Interviewer: We have a 64-residue minibinder and its target, a transglycosylase from Clostridium, or possibly one domain of it.

Target: MKVYCDKCNKEFEINLLVEKVKGDVRRVYFKCPGCNTKYTSYYLNNKIEQRQLKMQKLMSNSAKLYVGSEKYLKNIEKLKNLTEENRVDMKRLKEMFGE

Starting design: MDSLLKLIKRYAKKYGKDNIKAIDELYFKLRMKYSDDFFKEDENGKPSLKYQILEIHAKEYFSQ

Co-folded model of the target and the binder:
């Protein structure tokens, strides 16, 4: 994926990097090679990661369903709930460890 | 709160695709890879690196 940097306008390919912050908390980010500007994509911990695995399974199962089916709608609701839980947790981690 | 979903729906309309399943799939895929405020639009509305990322993903999901 090639993008233009907001700061220096250099075209570069995004390469996601992961760094440990504290304990099980990790930061996922990438950098512009021209100006070294850091772009943080998200924060995660083990709990967030486990929810992402559950979300991936629900998405895979939902791809096999008709959009209007009761099972599809139930899966989407479960996905929405897991997403909200992760949003709250990621926001907390960003507030605690954000640069 | 659902600013990312609004943006995705805008792209779906732009590409003439009313594909609810593709909208849902893109939404949850992006919510797993980016924090909820990553794609928030700045006041000036200029194309930014963050909007470039969103546009690339939207083209992948909607222009096929």
């Amino acid at each position: 994926m090639k993008v233009y940097c907001d700061k220096c306008n250099k075209e570069f390919e995004i390469n996601l990097l992961v760094e440990k912050v504290k304990g099980d908390v990790r930061r996922v980010y990438f950098k512009c090679p021209g100006c070294n500007t850091k772009y943080t994509s998200y924060y995660l911990n083990n709990k967030i990661e486990q929810r992402q695995l559950k979300m991936q399974k629900l998405m895979s199962n939902s791809a096999k369903l008709y959009v209007g089916s009761e099972k599809y709608l139930k899966n989407i609701e479960k996905l929405k709930n897991l997403t909200e839980e992760n949003r709250v947790d990621m926001k907390r981690l960003k507030e605690m460890f954000g640069e | 709160m659902d600013s990312l979903l609004k943006l995705i729906k805008r792209y779906a309309k732009k590409y003439g695709k009313d594909n609810i399943k593709a909208i849902d799939e893109l939404y949850f895929k992006l919510r797993m890879k980016y924090s909820d405020d990553f794609f928030k639009e700045d006041e000036n509305g200029k194309p930014s690196l963050k909007y470039q990322i969103l546009e690339i993903h939207a083209k992948e999901y909607f222009s096929q």

How does the binder sit?

Designer: Every structure and outcome here comes from prediction, and no binding has been measured. The binder's second helix lies along a helical part of the target, with its Phe28 and Met32 against side chains that include the target's Met59. Next, the binder's Ser35 makes a backbone hydrogen bond with Ser41 in a target strand, and its Asp36 and Asp37 form salt bridges with the target's Arg87 and Lys94. Its fourth helix, including Leu49 and Ile53, covers a largely nonpolar patch around the target's Val3 and Phe30. The best design so far serves as the template for each mutation, beginning with this one.

Interviewer: What does K21W do?

Designer: Predicted binding is essentially unchanged. The binder's Lys21, in the second helix, hydrogen-bonds to the backbone of the target's Ala63 and Leu65. Tryptophan gives up those bonds and the contact with the target's Val67, but keeps Ala63 and Tyr72 and reaches Met59 and Ser62. The broad ring may make up for what is lost. The template keeps lysine.

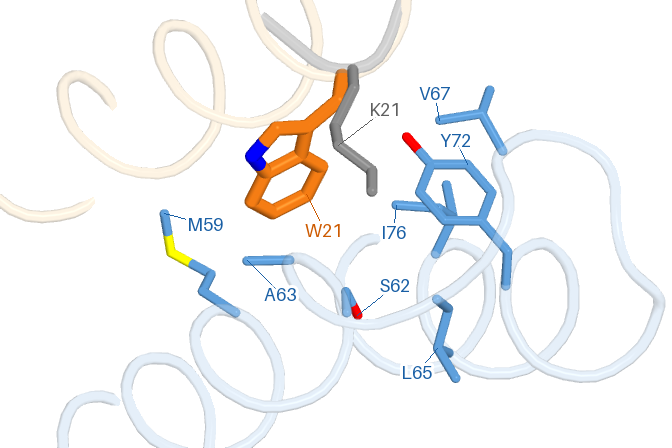
K21W beside the target's Met59, Ser62, Ala63, Leu65, Val67 and Tyr72, with the old side chain gray, the new one orange and target residues blue. Throughout, dashed lines are the polar contacts of just the one model drawn; the description keeps to bonds found in a majority of the models.

Interviewer: And F28W, further along that helix?

Designer: The modelled interaction gets weaker. Phe28 nestles among the target's Met59, Ile76, Leu79 and Lys80. Tryptophan trades Ile76 for Thr83, and the binder's Asp24 also loses touch with Ile76. Although the binder's Lys21 gains a backbone partner in the target's Ser62, the larger ring seems to fit this site less well.

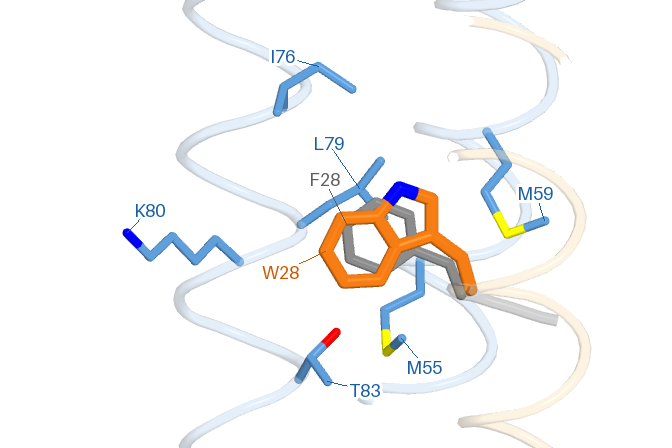
F28W among the target's Met59, Ile76, Leu79, Lys80 and Thr83.

Interviewer: What about a polar side chain there, F28Q?

Designer: It is predicted to impair binding. Glutamine still meets the target's Met59 and Leu79 and adds a hydrogen bond to Thr83, but leaves Ile76 and Lys80. That bond probably cannot replace the nonpolar surface a phenyl ring buries. Phe28 stays.

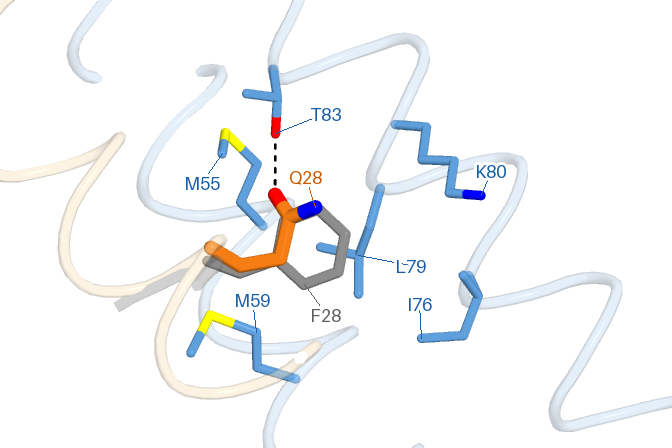
F28Q with the target's Met59, Ile76, Leu79, Lys80 and Thr83.

Interviewer: How does I53V fare in the fourth helix?

Designer: Predicted binding is improved. Ile53 touches the target's Met1, Ile14 and Phe30, whereas valine, a carbon shorter, keeps only Met1. Elsewhere, the binder's Lys29 comes against the target's Met59. The smaller side chain might let the binder settle differently, though the contacts give no clear reason for the gain. Val53 enters the template.

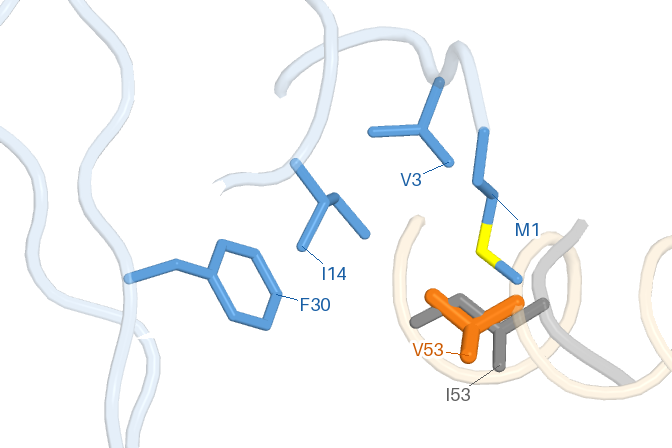
I53V near the target's Met1, Val3, Ile14 and Phe30.

Interviewer: With Val53 in place, what does F28Q do?

Designer: The modelled interaction gets much weaker. Glutamine again bonds to the target's Thr83, but of phenylalanine's partners it retains only Met59. Other contacts go too: the binder's Asp24 with the target's Ile76, its Lys29 with Met59, and a hydrogen bond from its Ser35 to the backbone of Ser41. This suggests that the ring helps seat the surrounding interface, so it remains.

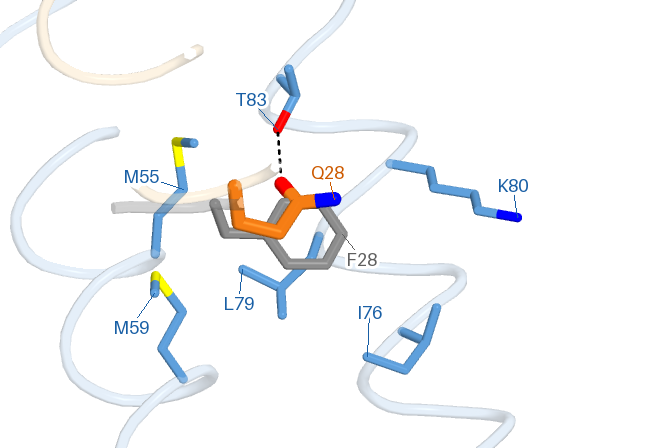
F28Q in the Val53 template, with the target's Met59, Ile76, Leu79, Lys80 and Thr83.

Interviewer: D24E keeps the charge and adds a carbon. What happens?

Designer: Predicted binding is reduced. In the binder's second helix, either acid hydrogen-bonds to the target's Tyr72 and rests against Ile76, and the binder's Phe38 even gains contact with the target's Phe30. The contacts don't account for the decline, although a longer, more flexible side chain may cost more to hold in place. The template keeps aspartate.

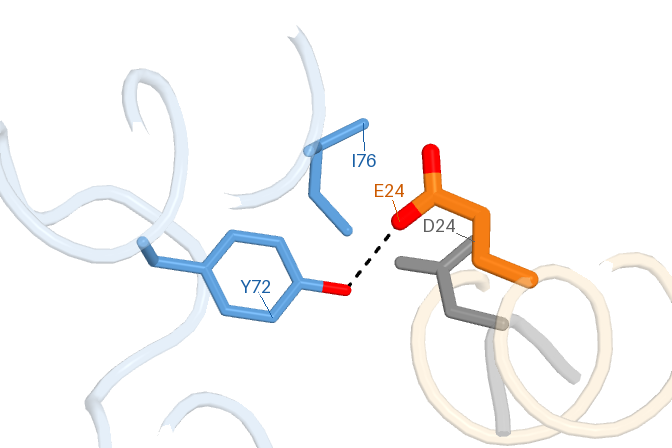
D24E beside the target's Tyr72 and Ile76.

Interviewer: And L49I, in the fourth helix?

Designer: This mutation is predicted to improve binding. Leu49 sits against the target's Val3, Phe12, Phe30 and Tyr39, with its backbone hydrogen-bonded to Asp6. Isoleucine preserves all of that and also presses against Tyr4 and Asp6. The binder's Val53 shifts from the target's Met1 to Ile14 and Phe30, and its Phe38 meets the target's Thr40. Branching closer to the backbone appears to suit this aromatic patch. Ile49 joins the template.

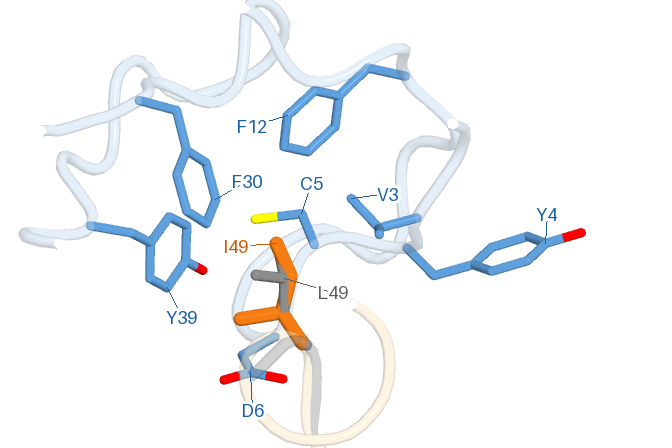
L49I among the target's Val3, Tyr4, Asp6, Phe12, Phe30 and Tyr39.

Interviewer: What does Y34N do in the loop after the second helix?

Designer: It makes the modelled interaction weaker. Tyr34 leans on the target's Ser41, while the smaller asparagine only grazes Ser41 and Tyr42. The binder's Ser35, Phe38 and Ile49 lose the target's Tyr42, Thr40 and Tyr4, respectively, though its Val53 regains Met1. Tyrosine's bulk may steady this loop against the strand, and it stays.

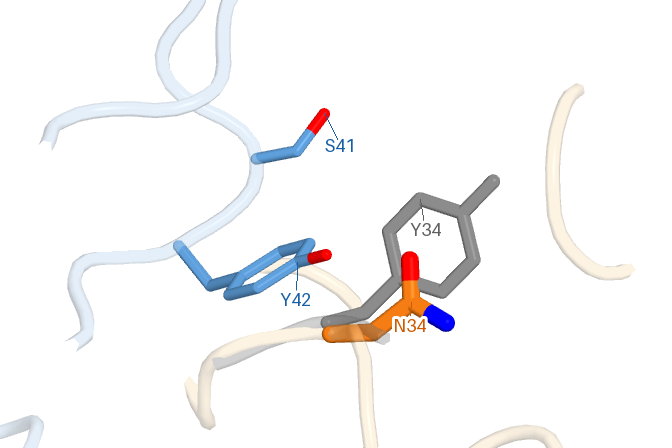
Y34N next to the target's Ser41 and Tyr42.

Interviewer: How about E25I, in the second helix?

Designer: Predicted binding stays about the same. Glu25 only brushes the target's Met59, and isoleucine makes a nonpolar contact with Ala63. Meanwhile, the binder's Val53 moves from the target's Ile14 and Phe30 to Met1. Position 25 seems too peripheral for the added contact to count for much, and the template is left alone.

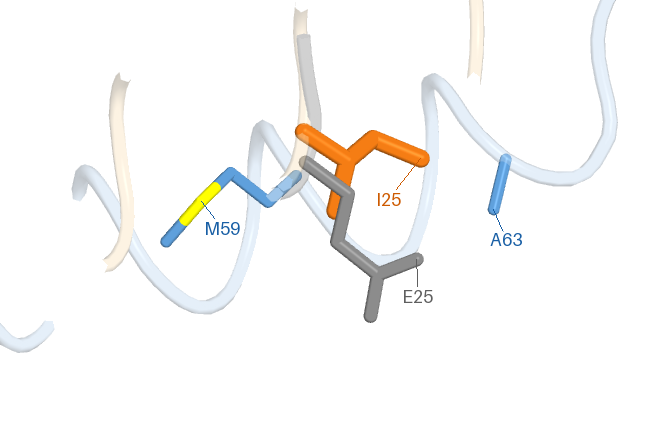
E25I near the target's Met59 and Ala63.

Interviewer: What comes of I8L, in the first helix?

Designer: Predicted binding is sharply reduced. Neither side chain has a lasting contact with the target. Yet the binder's Ser35 and Ile49 lose the target's Tyr42 and Tyr4, and its Val53 swaps Ile14 for Met1. The mutation may disturb how the binder's own helices fit together, but that is an inference. Ile8 is retained.

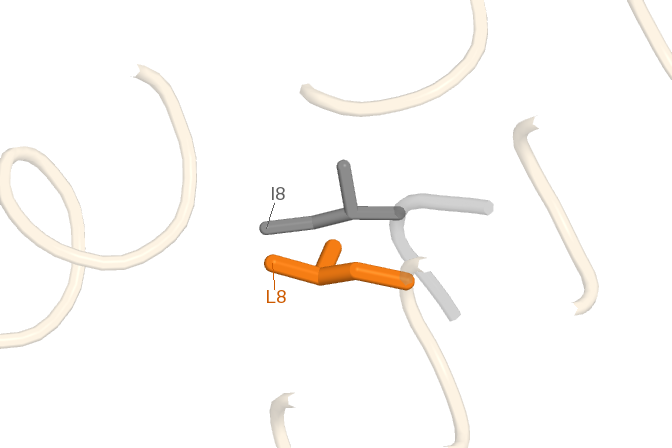
I8L, with no target residue close enough to be drawn.

Interviewer: And D42L, in the third helix?

Designer: The modelled interaction gets stronger. Neither aspartate nor leucine touches the target consistently, and the binder actually loses a hydrogen bond from its Lys46 to the target's Asn9, along with Ile49's contact with the target's Tyr4. The interface therefore offers no explanation. Leucine favors helices more than aspartate does, which could help the binder hold its shape. Leu42 is carried forward.

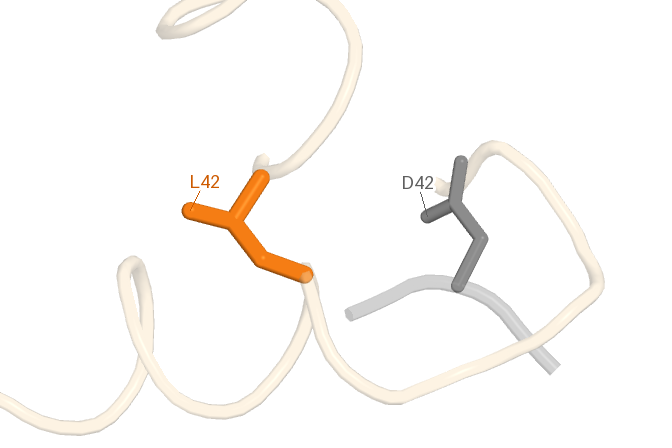
D42L, with the old binder laid onto the new pose and no target residue close enough to be drawn.

Interviewer: What about R31K, late in the second helix?

Designer: It leaves predicted binding roughly unchanged. Arg31 lies against the target's Thr83 and near the similarly charged Arg87. Lysine keeps Thr83 and is no longer close to Arg87. Since that brings no clear benefit, the repulsion is probably minor. Arginine stays.

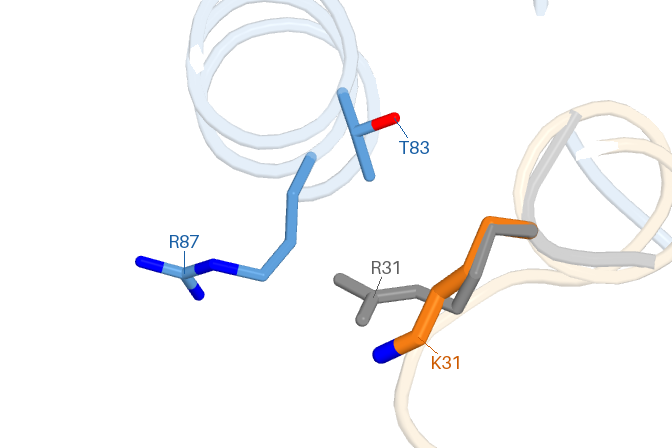
R31K beside the target's Thr83 and Arg87.

Interviewer: How does S35D play out in the loop?

Designer: The modelled interaction is about as strong as before. Aspartate preserves serine's backbone pairing with the target's Ser41 and its contact with Tyr42. It exchanges a further hydrogen bond to the Ser41 backbone for a salt bridge with the target's Lys94, but the binder's Lys50 also ends up near that positive charge. These effects may cancel, and the template keeps Ser35.

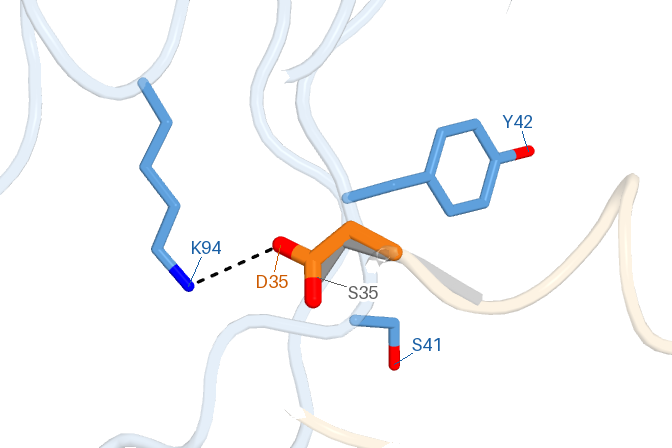
S35D with the target's Ser41, Tyr42 and Lys94.

Interviewer: And I56V, in the fourth helix?

Designer: There is no appreciable change in predicted binding. Valine touches the target's Met1 just as isoleucine does. The binder's Glu60 also reaches Met1, and its Lys33 backbone bonds to the target's Ser41. Isoleucine's extra carbon seems dispensable, but removing it gains nothing clear, so Ile56 remains.

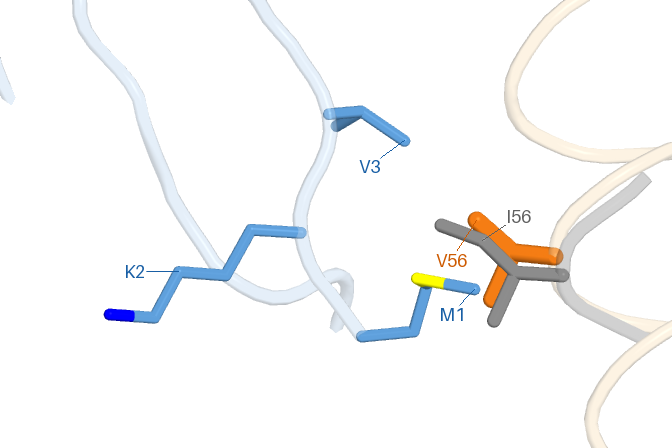
I56V near the target's Met1, Lys2 and Val3.

Interviewer: What does D36G do at the start of the third helix?

Designer: It is predicted to impair binding. Asp36 lies against the target's Arg87 and forms a salt bridge with it, and glycine has no side chain to do either. The binder's Ser35 also loses the target's Tyr42, while its Glu43 comes against the target's Asp6, another negative charge. The missing bridge is a likely cause, though glycine's flexibility may contribute. Aspartate stays.

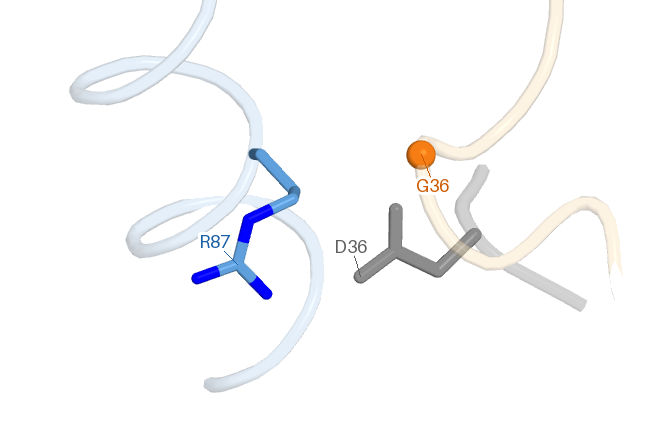
D36G opposite the target's Arg87.

Interviewer: Returning to position 56, what about I56L?

Designer: Predicted binding holds about level. Leucine also meets the target's Met1, and the backbone bond from the binder's Lys33 to the target's Ser41 appears again. With isoleucine, valine and leucine faring alike, the exact aliphatic shape seems unimportant here. The template is unaltered.

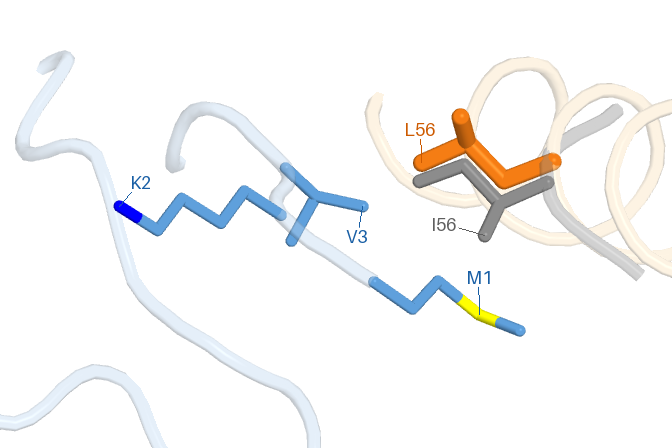
I56L near the target's Met1, Lys2 and Val3.

Interviewer: And K21L?

Designer: The modelled interaction gets neither clearly stronger nor weaker. Leucine touches only the target's Ala63, giving up lysine's hydrogen bonds and its contacts with Val67 and Tyr72. The binder's Lys29 also leaves the target's Met59. Taken with the tryptophan design, this suggests that those bonds add little overall, perhaps because water can satisfy the same groups. The template still has Lys21.

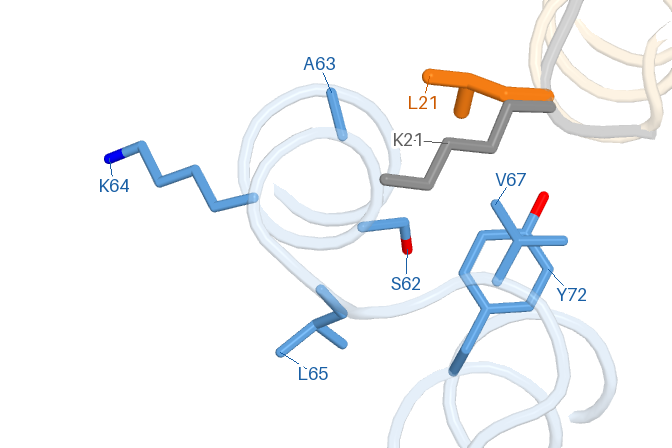
K21L beside the target's Ala63, Leu65, Val67 and Tyr72.

Interviewer: What happens with H57I, in the fourth helix?

Designer: Predicted binding is greatly reduced. Both side chains touch the target's Met1, so the local contacts don't explain it. Further away, the binder's Ser35 loses the target's Tyr42 and a hydrogen bond to the Ser41 backbone. Isoleucine may shift the helix in a way that carries to the loop. His57 stays.

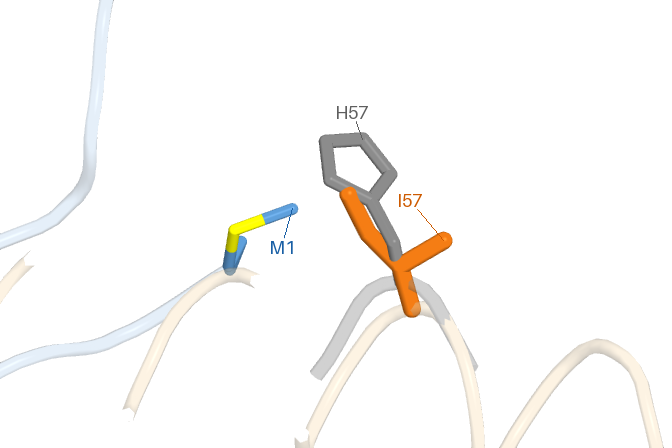
H57I next to the target's Met1.

Interviewer: Which design comes out best overall?

Designer: The one carrying D42L/L49I/I53V. Its predicted binding is much improved over the start, and its interface is modelled with confidence.

Final design: MDSLLKLIKRYAKKYGKDNIKAIDELYFKLRMKYSDDFFKELENGKPSIKYQVLEIHAKEYFSQ

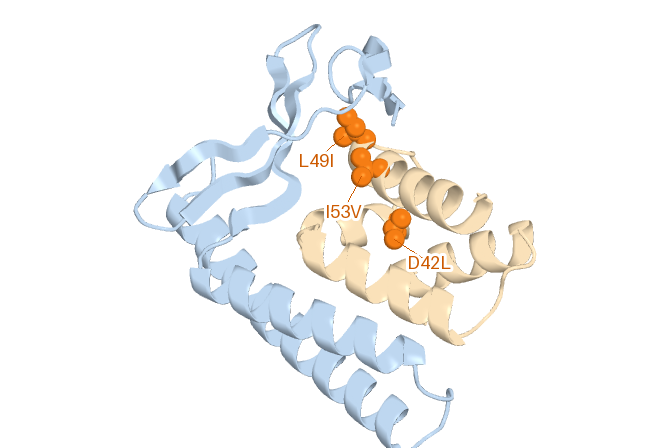
The whole final complex, with the target pale blue, the binder pale orange and the side chains that differ from the start as orange spheres.

Interviewer: So what does this target want from a binder?

Designer: The predictions favor nonpolar side chains of the right shape at two patches. On the target's helices, that means phenylalanine at binder position 28, among Met59, Ile76, Leu79 and Lys80. On the patch formed by the target's Val3, Phe12, Ile14, Phe30 and Tyr39, it means isoleucine at 49 and the compact valine at 53. They also favor the binder's Asp24 facing the target's Tyr72, its Tyr34 against Ser41, and its Asp36 paired with Arg87. The binder's Met32 and Gln52 make contacts in both the starting and final designs, but their importance is untested.

Binder positions 21, 25, 31, 35 and 56 tolerate the replacements tried, and new contacts there bring no clear predicted gain. For less evident reasons, the predictions prefer histidine at 57 and, away from the target, isoleucine at 8 and leucine at 42. They argue against enlarging the ring at 28 or replacing it with a polar side chain, lengthening the acid at 24, shrinking the side chain at 34 or stripping it from 36, and assuming that a mutation is harmless because it looks conservative or lies outside the interface.